Scientist: This site on a eukaryotic cytoplasmic aspartate–tRNA ligase is mostly loops, with acidic side chains lying among aromatic rings and prolines. How does a small binder satisfy the charges while covering the nonpolar surface?

The target is: MLPLLIDDAARPEHEVGDGLSTVNQDVRLDNRILDLRTSTNQAIFKLEAGVVHVYRRSLERRGFVEIHTPKIIPAASEGGANVFEVSYFKGSAYLAQSPQFYKQMAIAADFDRVFTIGSVFRAEDSNTHRHLCEFIGLDFEMAFNYHYHEVLDVIGELFVELFKGLQQEYADEIKTIDRQFPCEPFRFLEPSLRINFSEGVQLLRDNGVEMGDEEDLSTANEKLLGKIIRQKYDTDFYILDKFPLAVRPFYTMPDPDNPKYSNSYDLFMRGEEIMSGAQRVHDPEFLIERIKHLGIGNESYSYKKSLIFSISIPFTCKLDPNKMKSYIDSFRYGAPPHAGGGIGLERVTMLFLGLNNIRKTSLFPRDPKRVSP

The starting minibinder is: MKITVLQTENNFLLYFIDGKGIGSERALAIMKENKDTPIQLVKDGEPETITYEEFMEHRESLR

Modelled complex:
């Protein structure tokens, strides 16, 4: 007597009716082992393994070294209020919200190009179609000599290779998934489309949106902009460059020619963010100035709600020089300019396949209402 | 004021003022404002004293 009927879990929507039904998401997730037996789920997770495979292959071909960063860390400095605390012998430690400081310290240790694949943890009390409390981060960092667009060029090429690789090497899986979850094929340009944040704001204003020049995009406006971009350029994928400095983390490098903006970028698939990145501040005195300027020591701070990656630092952690010393000191030893970003694996897979919920691409999802199976 | 540039094995340039690491943008600005100050370029562990103009040519050659 199985608590889930596999024929119902595998049924395409167009075959529902006349006594034939499907299975709702809560029942699927409560009985995930049985739900995973469907050919559709087998194909989804094979394709998601393909995302990791193509990502790793593409970066290794470009001279990147795979590193592994700690997940038990001494301070909540990367994420503020959205951090899981654990007992650690006589004190506390925290589950890493990103590998940010450690990939930068690896650059400062003369690893020129690094990437990592691993769990990140966010105590996000938001049960949306695109949020998880634990997910796989695809993170990388790259030194450059001249301009951070050297890194954006690598990023653009990485995603083109990813989309081609998935379509060419996982065509059978895509076909199997399409039978149960039909979706228009993912469209992308070669080379990738890149526009400035201000151009994105103008496109939104041309379509009736009221917003300020330095106002961050809402989720609704990101989705609308994605539709505008698809219609205008025939692409589901694009890079939005030069975000306002005020909405980015303290370690984000300002645009030297227009300091209200920054050398930072987000990447979008089907109108949803899949990656955030930036050139990092690598001057230790300027980094300290940025920390002080953002008022790290009062009780308010900000973080980006739509990202898989933290943009906030807790006041108390930030003002303790012993807790930040290793990070700041790494730049005192000399470090090249560098840039990188963090990608959400489950979100890339969900949006490539046009699926409507991130739990379809997380093998055993974790969210505010689920810590099992 | 002592300006040092360390060239790594993979041709990245690390900047120091008086022995302390400094970001490349600030370093380049200081060098431009102080063109008469010689630059110590350290490559393969071997120091060489060069001018601002020689350094800028060298940096461009690494492109």
């Amino acid at each position: 007597m199985l608590p889930l009927l596999i024929d119902d879990a595998a049924r395409p929507e167009h075959e529902v009716g006349d006594g034939l039904s499907t299975v709702n998401q809560d029942v699927r997730l409560d009985n995930r082992i049985l739900d995973l037996r469907t050919s559709t789920n087998q194909a989804i997770f094979k394709l998601e393994a393909g995302v990791v495979h193509v990502y790793r292959r593409s970066l290794e071909r470009r001279g990147f070294v795979e590193i592994h960063t700690p997940k038990i860390i001494p301070a909540a400095s990367e994420g503020g209020a959205n951090v899981f605390e654990v007992s650690y012998f006589k004190g506390s430690a925290y589950l890493a919200q990103s590998p940010q400081f450690y990939k930068q310290m690896a650059i400062a240790a003369d690893f020129d190009r690094v990437f990592t694949i691993g769990s990140v943890f966010r105590a996000e009390d938001s049960n949306t179609h695109r949020h998880l409390c634990e997910f796989i981060g695809l993170d990388f960092e790259m030194a450059f000599n001249y301009h951070y667009h050297e890194v954006l060029d690598v990023i653009g090429e990485l995603f083109v290779e990813l989309f081609k690789g998935l379509q060419q090497e996982y065509a059978d899986e895509i076909k199997t998934i399409d039978r149960q979850f039909p979706c228009e094929p993912f469209r992308f340009l070669e080379p990738s489309l890149r526009i400035n944040f201000s151009e994105g704001v103008q496109l939104l204003r041309d379509n009736g949106v009221e917003m300020g020049d330095e106002e961050d995009l809402s989720t609704a406006n990101e989705k609308l902009l994605g539709k505008i971009i698809r219609q205008k350029y025939d692409t589901d994928f694009y890079i939005l460059d030069k975000f306002p400095l005020a909405v980015r983390p303290f370690y984000t490098m300002p645009d030297p020619d227009n300091p209200k903006y920054s050398n930072s970028y987000d990447l979008f698939m089907r109108g949803e963010e899949i990656m955030s990145g930036a050139q990092r501040v690598h001057d230790p005195e300027f980094l300290i100035e940025r920390i002080k300027h953002l008022g790290i020591g009062n009780e308010s701070y900000s973080y980006k709600k739509s990202l898989i990656f933290s943009i906030s630092i807790p006041f108390t952690c930030k003002l303790d020089p012993n807790k930040m010393k290793s990070y700041i000191d790494s730049f005192r030893y000399g470090a090249p300019p560098h840039a990188g970003g963090g990608i959400g694996l489950e979100r890339v897979t969900m949006l490539f396949l046009g699926l409507n919920n991130i739990r379809k691409t997380s093998l055993f999802p974790r969210d505010p209402k689920r810590v099992s199976p | 004021m002592k300006i040092t540039v360390l060239q790594t094995e993979n041709n990245f340039l690390l900047y120091f003022i008086d022995g302390k690491g400094i970001g490349s943008e600030r370093a380049l600005a200081i060098m431009k404002e102080n063109k008469d100050t010689p630059i110590q370029l350290v490559k393969d562990g071997e120091p060489e004293t060069i001018t601002y103009e020689e350094f800028m040519e060298h940096r461009e050659s690494l492109r």

Colleague: The structures are computed, and every effect on binding is a prediction drawn from a modelled interface, with nothing measured. The binder ends at residue 63, so higher numbers belong to the target.

At the start, the binder's second strand runs past target A143 to N145 and Y333 to P336. Its first helix begins beside H282 and D283, and its C-terminal end rests against Y146. Each variant builds on the best design so far and is compared with it.

Scientist: Does the variant with F12R and L62F enhance binding?

Colleague: Yes, predicted binding improves, and both changes carry forward. On the second strand, F12 lies against target D112, A143, F144 and P336. Arginine keeps touching A143 and P336, forms a salt bridge with D112, and hydrogen-bonds to N145 and the A143 backbone. That plausibly outweighs its closeness to the positive R113. In the second helix, F62 only grazes the target, as leucine does. Binder T8 gains contact with D110, while N10 and L13 lose hydrogen bonds. Arginine looks the likelier contributor, but the changes come together.

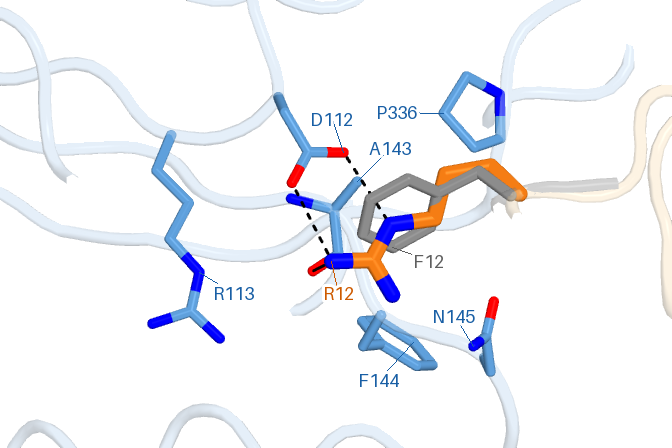
F12R beside target D112, R113, A143 and P336, with the old side chain gray, the new one orange and target residues blue. The close-ups each come from a single predicted structure, whose polar contacts are dashed; the description keeps to bonds found in a majority of the models.

Scientist: Do E25V, E60V and R63F do anything to binding?

Colleague: Yes, they are predicted to weaken it greatly, leaving no reliable bound structure. In the first helix, E25 touches target M253 and hydrogen-bonds to Q279 and H282, bonds a valine side chain cannot make. E60 just brushes Y146, while the terminal R63 rests on it and bonds to it through the backbone. Trading charged residues for greasy ones could hurt at any of these places.

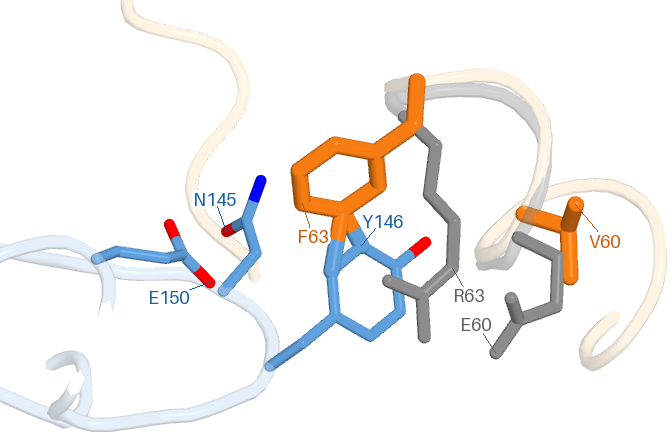
R63F and E60V near target N145, Y146 and E150.

Scientist: How does N10H compare with the best design so far in affinity?

Colleague: It comes out ahead in the prediction and is kept. This loop position touches target D112 with either side chain. Binder F62 now settles against Y146, while R12 loses its hydrogen bond to N145. A polar ring may suit the acidic neighborhood, but the contacts don't clearly explain the gain.

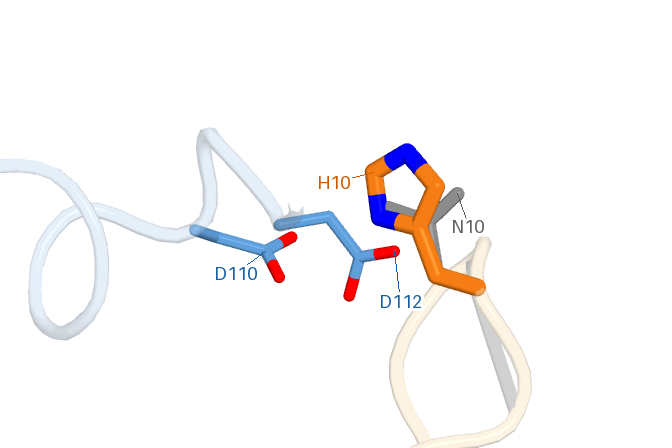
N10H beside target D110 and D112.

Scientist: Do T8H, F16N and G23N loosen the binder's hold?

Colleague: Yes, the predicted hold is far weaker, with no trustworthy placement of the binder. T8, on the first strand, touches target D110. F16, on the second, covers Y333 and G334, and the loop residue G23 bonds to D283 through its backbone. Losing the aromatic ring or crowding the glycine's position could each be costly, and this variant can't separate them.

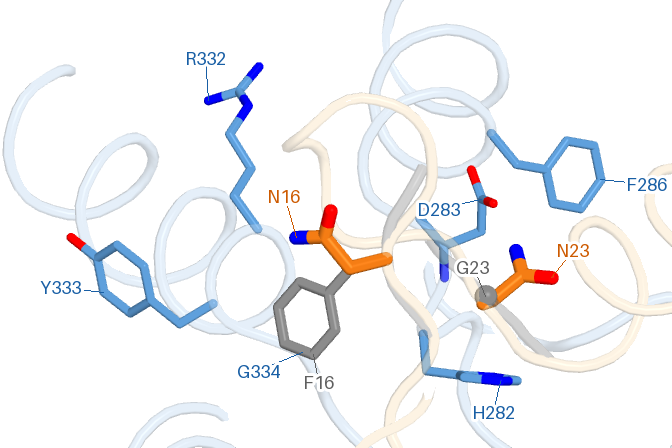
G23N and F16N near target H282, D283, Y333 and G334, with the variant laid onto the earlier design's pose.

Scientist: Does R59Y reduce binding?

Colleague: Yes, computed binding drops sharply. R59, in the second helix, lies against target Y146 and makes a backbone hydrogen bond with it. Tyrosine here only skims N145. Binder F62 also loses its grip on Y146, and E25 its bond to Q279. In this sequence, the helix seems to disengage from Y146.

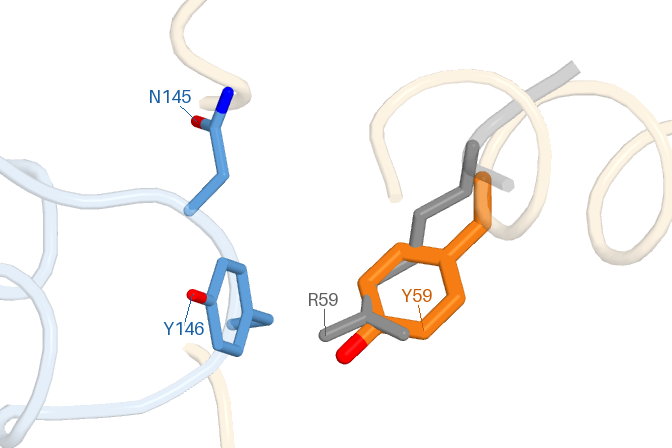
R59Y near target N145 and Y146.

Scientist: Does S24F enhance binding?

Colleague: No, predicted binding is essentially unaltered, so serine stays. At the start of the first helix, S24 hydrogen-bonds to target H282 through both side chain and backbone. Phenylalanine keeps the backbone bond and nestles among F144, H282 and P337. The added nonpolar contact may roughly repay the lost bond.

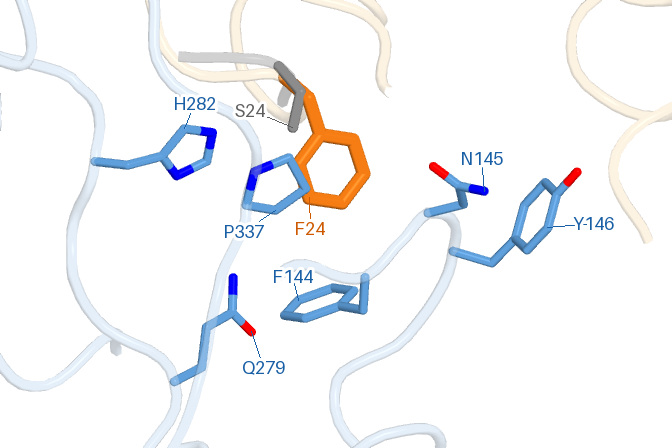
S24F among target F144, H282 and P337.

Scientist: Does R12M make any difference?

Colleague: Yes, it weakens predicted binding drastically, and no dependable complex emerges. Methionine is long and flexible enough to imitate arginine's stem against target A143 and P336. It cannot supply the salt bridge to D112 or the hydrogen bond to the A143 backbone. Since this change comes alone, it suggests that arginine's charged tip matters.

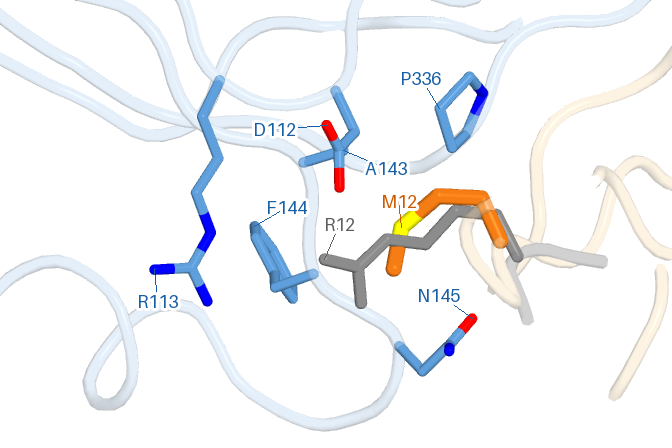
R12M near target D112, R113, A143 and P336.

Scientist: How does the variant with K20R and G23K compare?

Colleague: It falls far short in the prediction, without a credible binding arrangement. K20 has only glancing contact with target R332, and arginine preserves its charge. G23K is more radical, adding a long side chain where the binder's backbone meets D283. I suspect that change, although both are present.

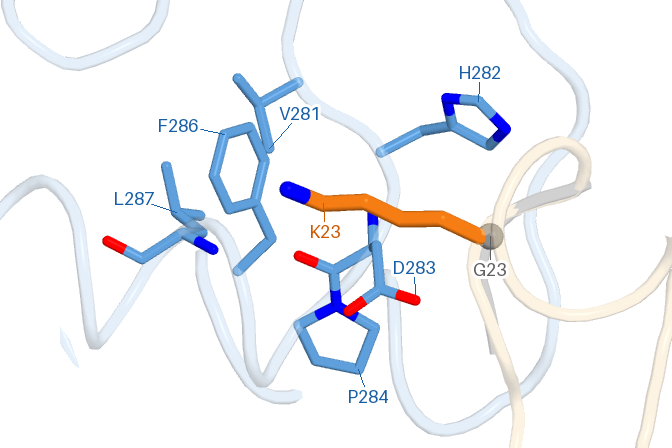
G23K near target H282, D283 and P284, with the variant laid onto the earlier design's pose.

Scientist: Do R26D and F62L reduce the hold on the target?

Colleague: Yes, the modelled hold is greatly reduced, and the binder's position becomes uncertain. R26, in the first helix, forms a salt bridge with target D283, so aspartate would replace attraction with repulsion. Restoring leucine at 62 removes a ring that now lies against Y146. Either could contribute.

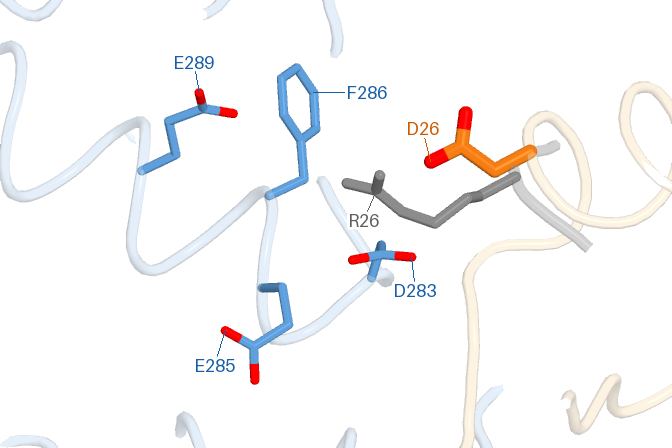
R26D near target D283, E285 and E289.

Scientist: Do L14A and E25N reduce binding?

Colleague: Yes, heavily by prediction, with no convincing docked structure. L14 reaches from the second strand over target G334, A335 and P336, a nonpolar patch that alanine would leave largely uncovered. E25N shortens and neutralizes the side chain that touches M253 and bonds to Q279. Their shares of the loss are unknown.

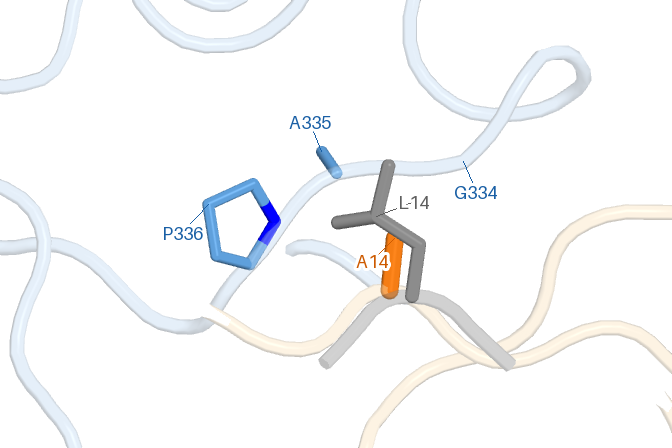
L14A beside target G334, A335 and P336.

Scientist: Does G23D enhance binding?

Colleague: No, predicted binding falls steeply, and the complex can't be modelled with confidence. Glycine's backbone bonds to target D283, and aspartate would put a negative charge beside that acid. Repulsion is plausible, but the failed variants with asparagine and lysine here hint at a broader problem with adding a side chain.

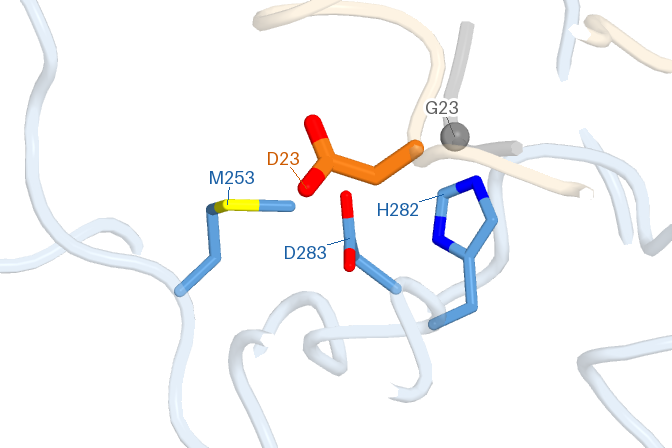
G23D near target M253, H282 and D283.

Scientist: Do E9R, G21A and R59Y together affect binding?

Colleague: Yes, they strengthen it in the prediction, and all three carry forward. In its loop, E9 has no lasting target contact, whereas arginine lies against target D110 and forms a salt bridge with it. Binder H10 now also touches D110 and bonds to its backbone, and R12 gains contact with F144. G21A exchanges a backbone hydrogen bond with R332 for close contact with that residue.

Y59 this time keeps the contact and backbone bond with Y146. R59Y alone is strongly unfavorable, so its effect appears to depend on its companions. The new charge pair is an appealing explanation for the gain, but it isn't isolated.

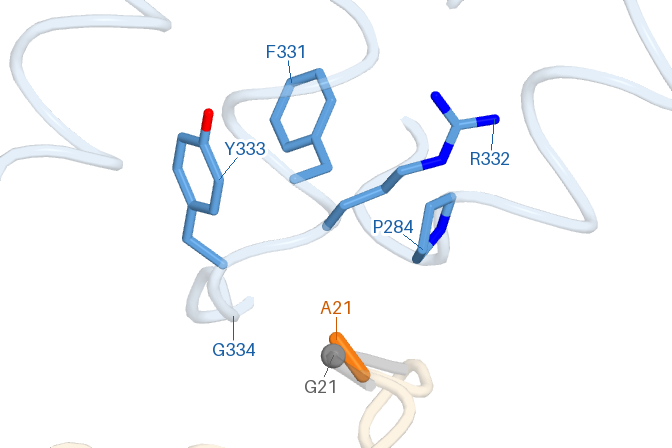
G21A beside target F331, R332 and Y333.

Scientist: How does M31I compare with the best design so far?

Colleague: It matches closely in predicted affinity, and methionine stays. Neither side chain at this first-helix position makes steady contact with the target. Binder R12 gains a hydrogen bond to target N145 while N11 loses one, with no evident net effect.

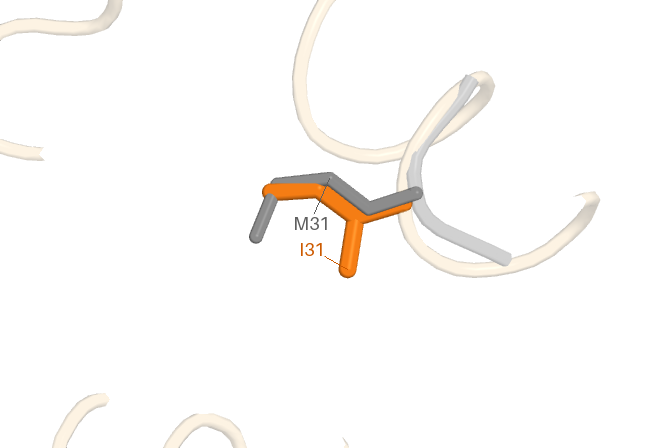
M31I, with no target residue close enough to be drawn.

Scientist: Do R12S, S24L and E60S loosen the hold?

Colleague: Yes, the expected hold is much weaker, and no reliable pose remains. Serine at 12 lacks the charge to pair with target D112 and the length to cover A143, F144 and P336. S24L removes the hydroxyl that bonds to H282, while E60 hardly meets Y146. The earlier single changes at 12 and 24 make R12S the main suspect, without proving it.

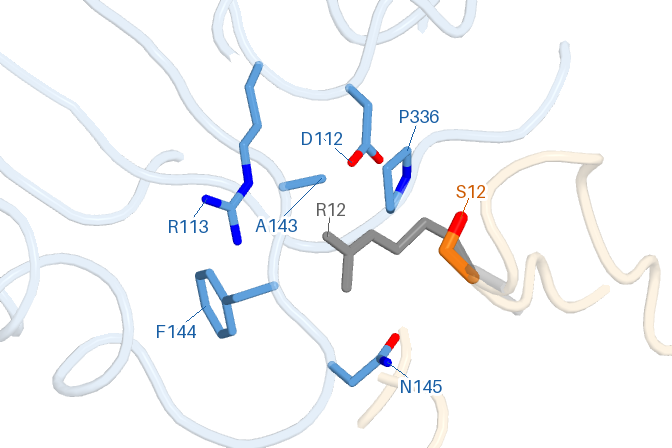
R12S near target D112, A143, F144 and P336, with the variant laid onto the earlier design's pose.

Scientist: Does F16K reduce binding?

Colleague: Yes, the predicted loss is large, with no well-defined complex. F16 lays a flat ring over target Y333 and G334. Lysine gives up that surface and brings positive charge near R332. The variant containing F16N also fares badly, so losing the ring is the simplest shared explanation.

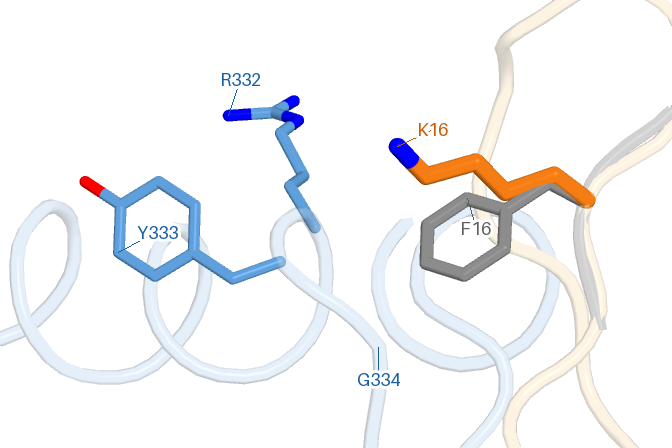
F16K near target R332, Y333 and G334, with the variant laid onto the earlier design's pose.

Scientist: Do L13V and E60Y enhance binding?

Colleague: No, computed binding is much poorer. L13 only brushes target N145, and E60 only brushes Y146. Neither replacement keeps a steady contact. Binder N11 also loses its backbone bond to N145, and F62 no longer rests on Y146. The direct losses seem too small to explain this, so the changes may disturb how the strand and helix sit.

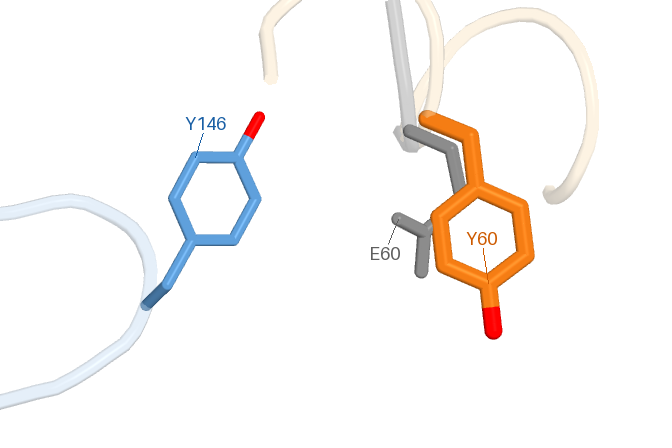
E60Y near target Y146.

Scientist: Does G23H do anything to binding?

Colleague: Yes, it weakens predicted binding severely. Histidine keeps the backbone bond to target D283 and adds contact with M253, V281, H282 and D283. However, binder N11 loses its bond to N145, and R12 loses both its bond to the A143 backbone and its contact with F144. A side chain here may nudge the binder out of alignment, which would fit every replacement tried at 23.

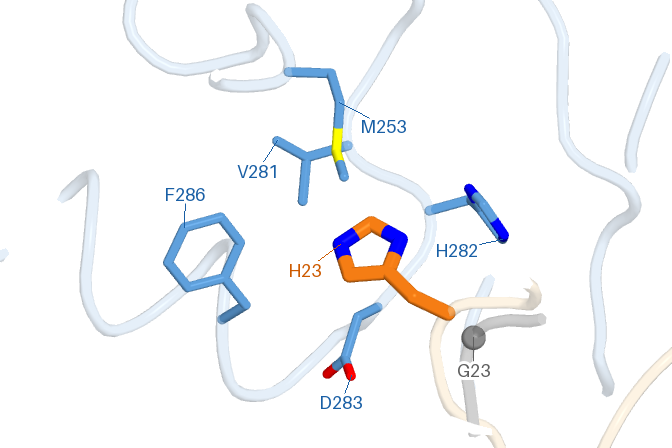
G23H among target M253, V281, H282 and D283.

Scientist: Which design is best overall?

Colleague: The one carrying E9R, N10H, F12R, G21A, R59Y and L62F. It is predicted to bind far better than the start, with a confidently modelled interface.

Its sequence is: MKITVLQTRHNRLLYFIDGKAIGSERALAIMKENKDTPIQLVKDGEPETITYEEFMEHYESFR

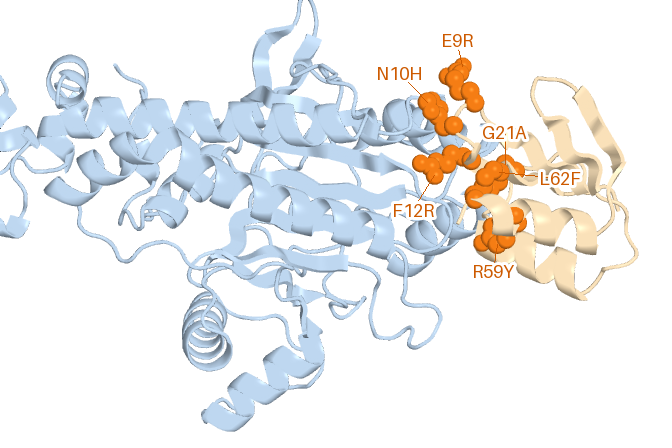
The whole final complex, with the target pale blue, the binder pale orange and side chains that differ from the start as orange spheres.

Scientist: So what does this target want from a binder?

Colleague: The predictions favor arginine at binder position 12, pairing with target D112 while its stem covers A143, F144 and P336. They favor histidine at 10, phenylalanine at 16 over Y333 and G334, and glycine at 23 against D283.

With less direct support, they favor arginines at 9 and 26 facing D110 and D283, and leucine at 14 over G334 to P336. Binder Y59, F62 and R63 gather around target Y146, though tyrosine at 59 is favored only alongside E9R and G21A. Position 24 accepts serine or phenylalanine, and 31 methionine or isoleucine.

The predictions argue against removing the charge at 12, replacing the ring at 16 with a polar group, or putting a side chain at 23, even one that adds contacts.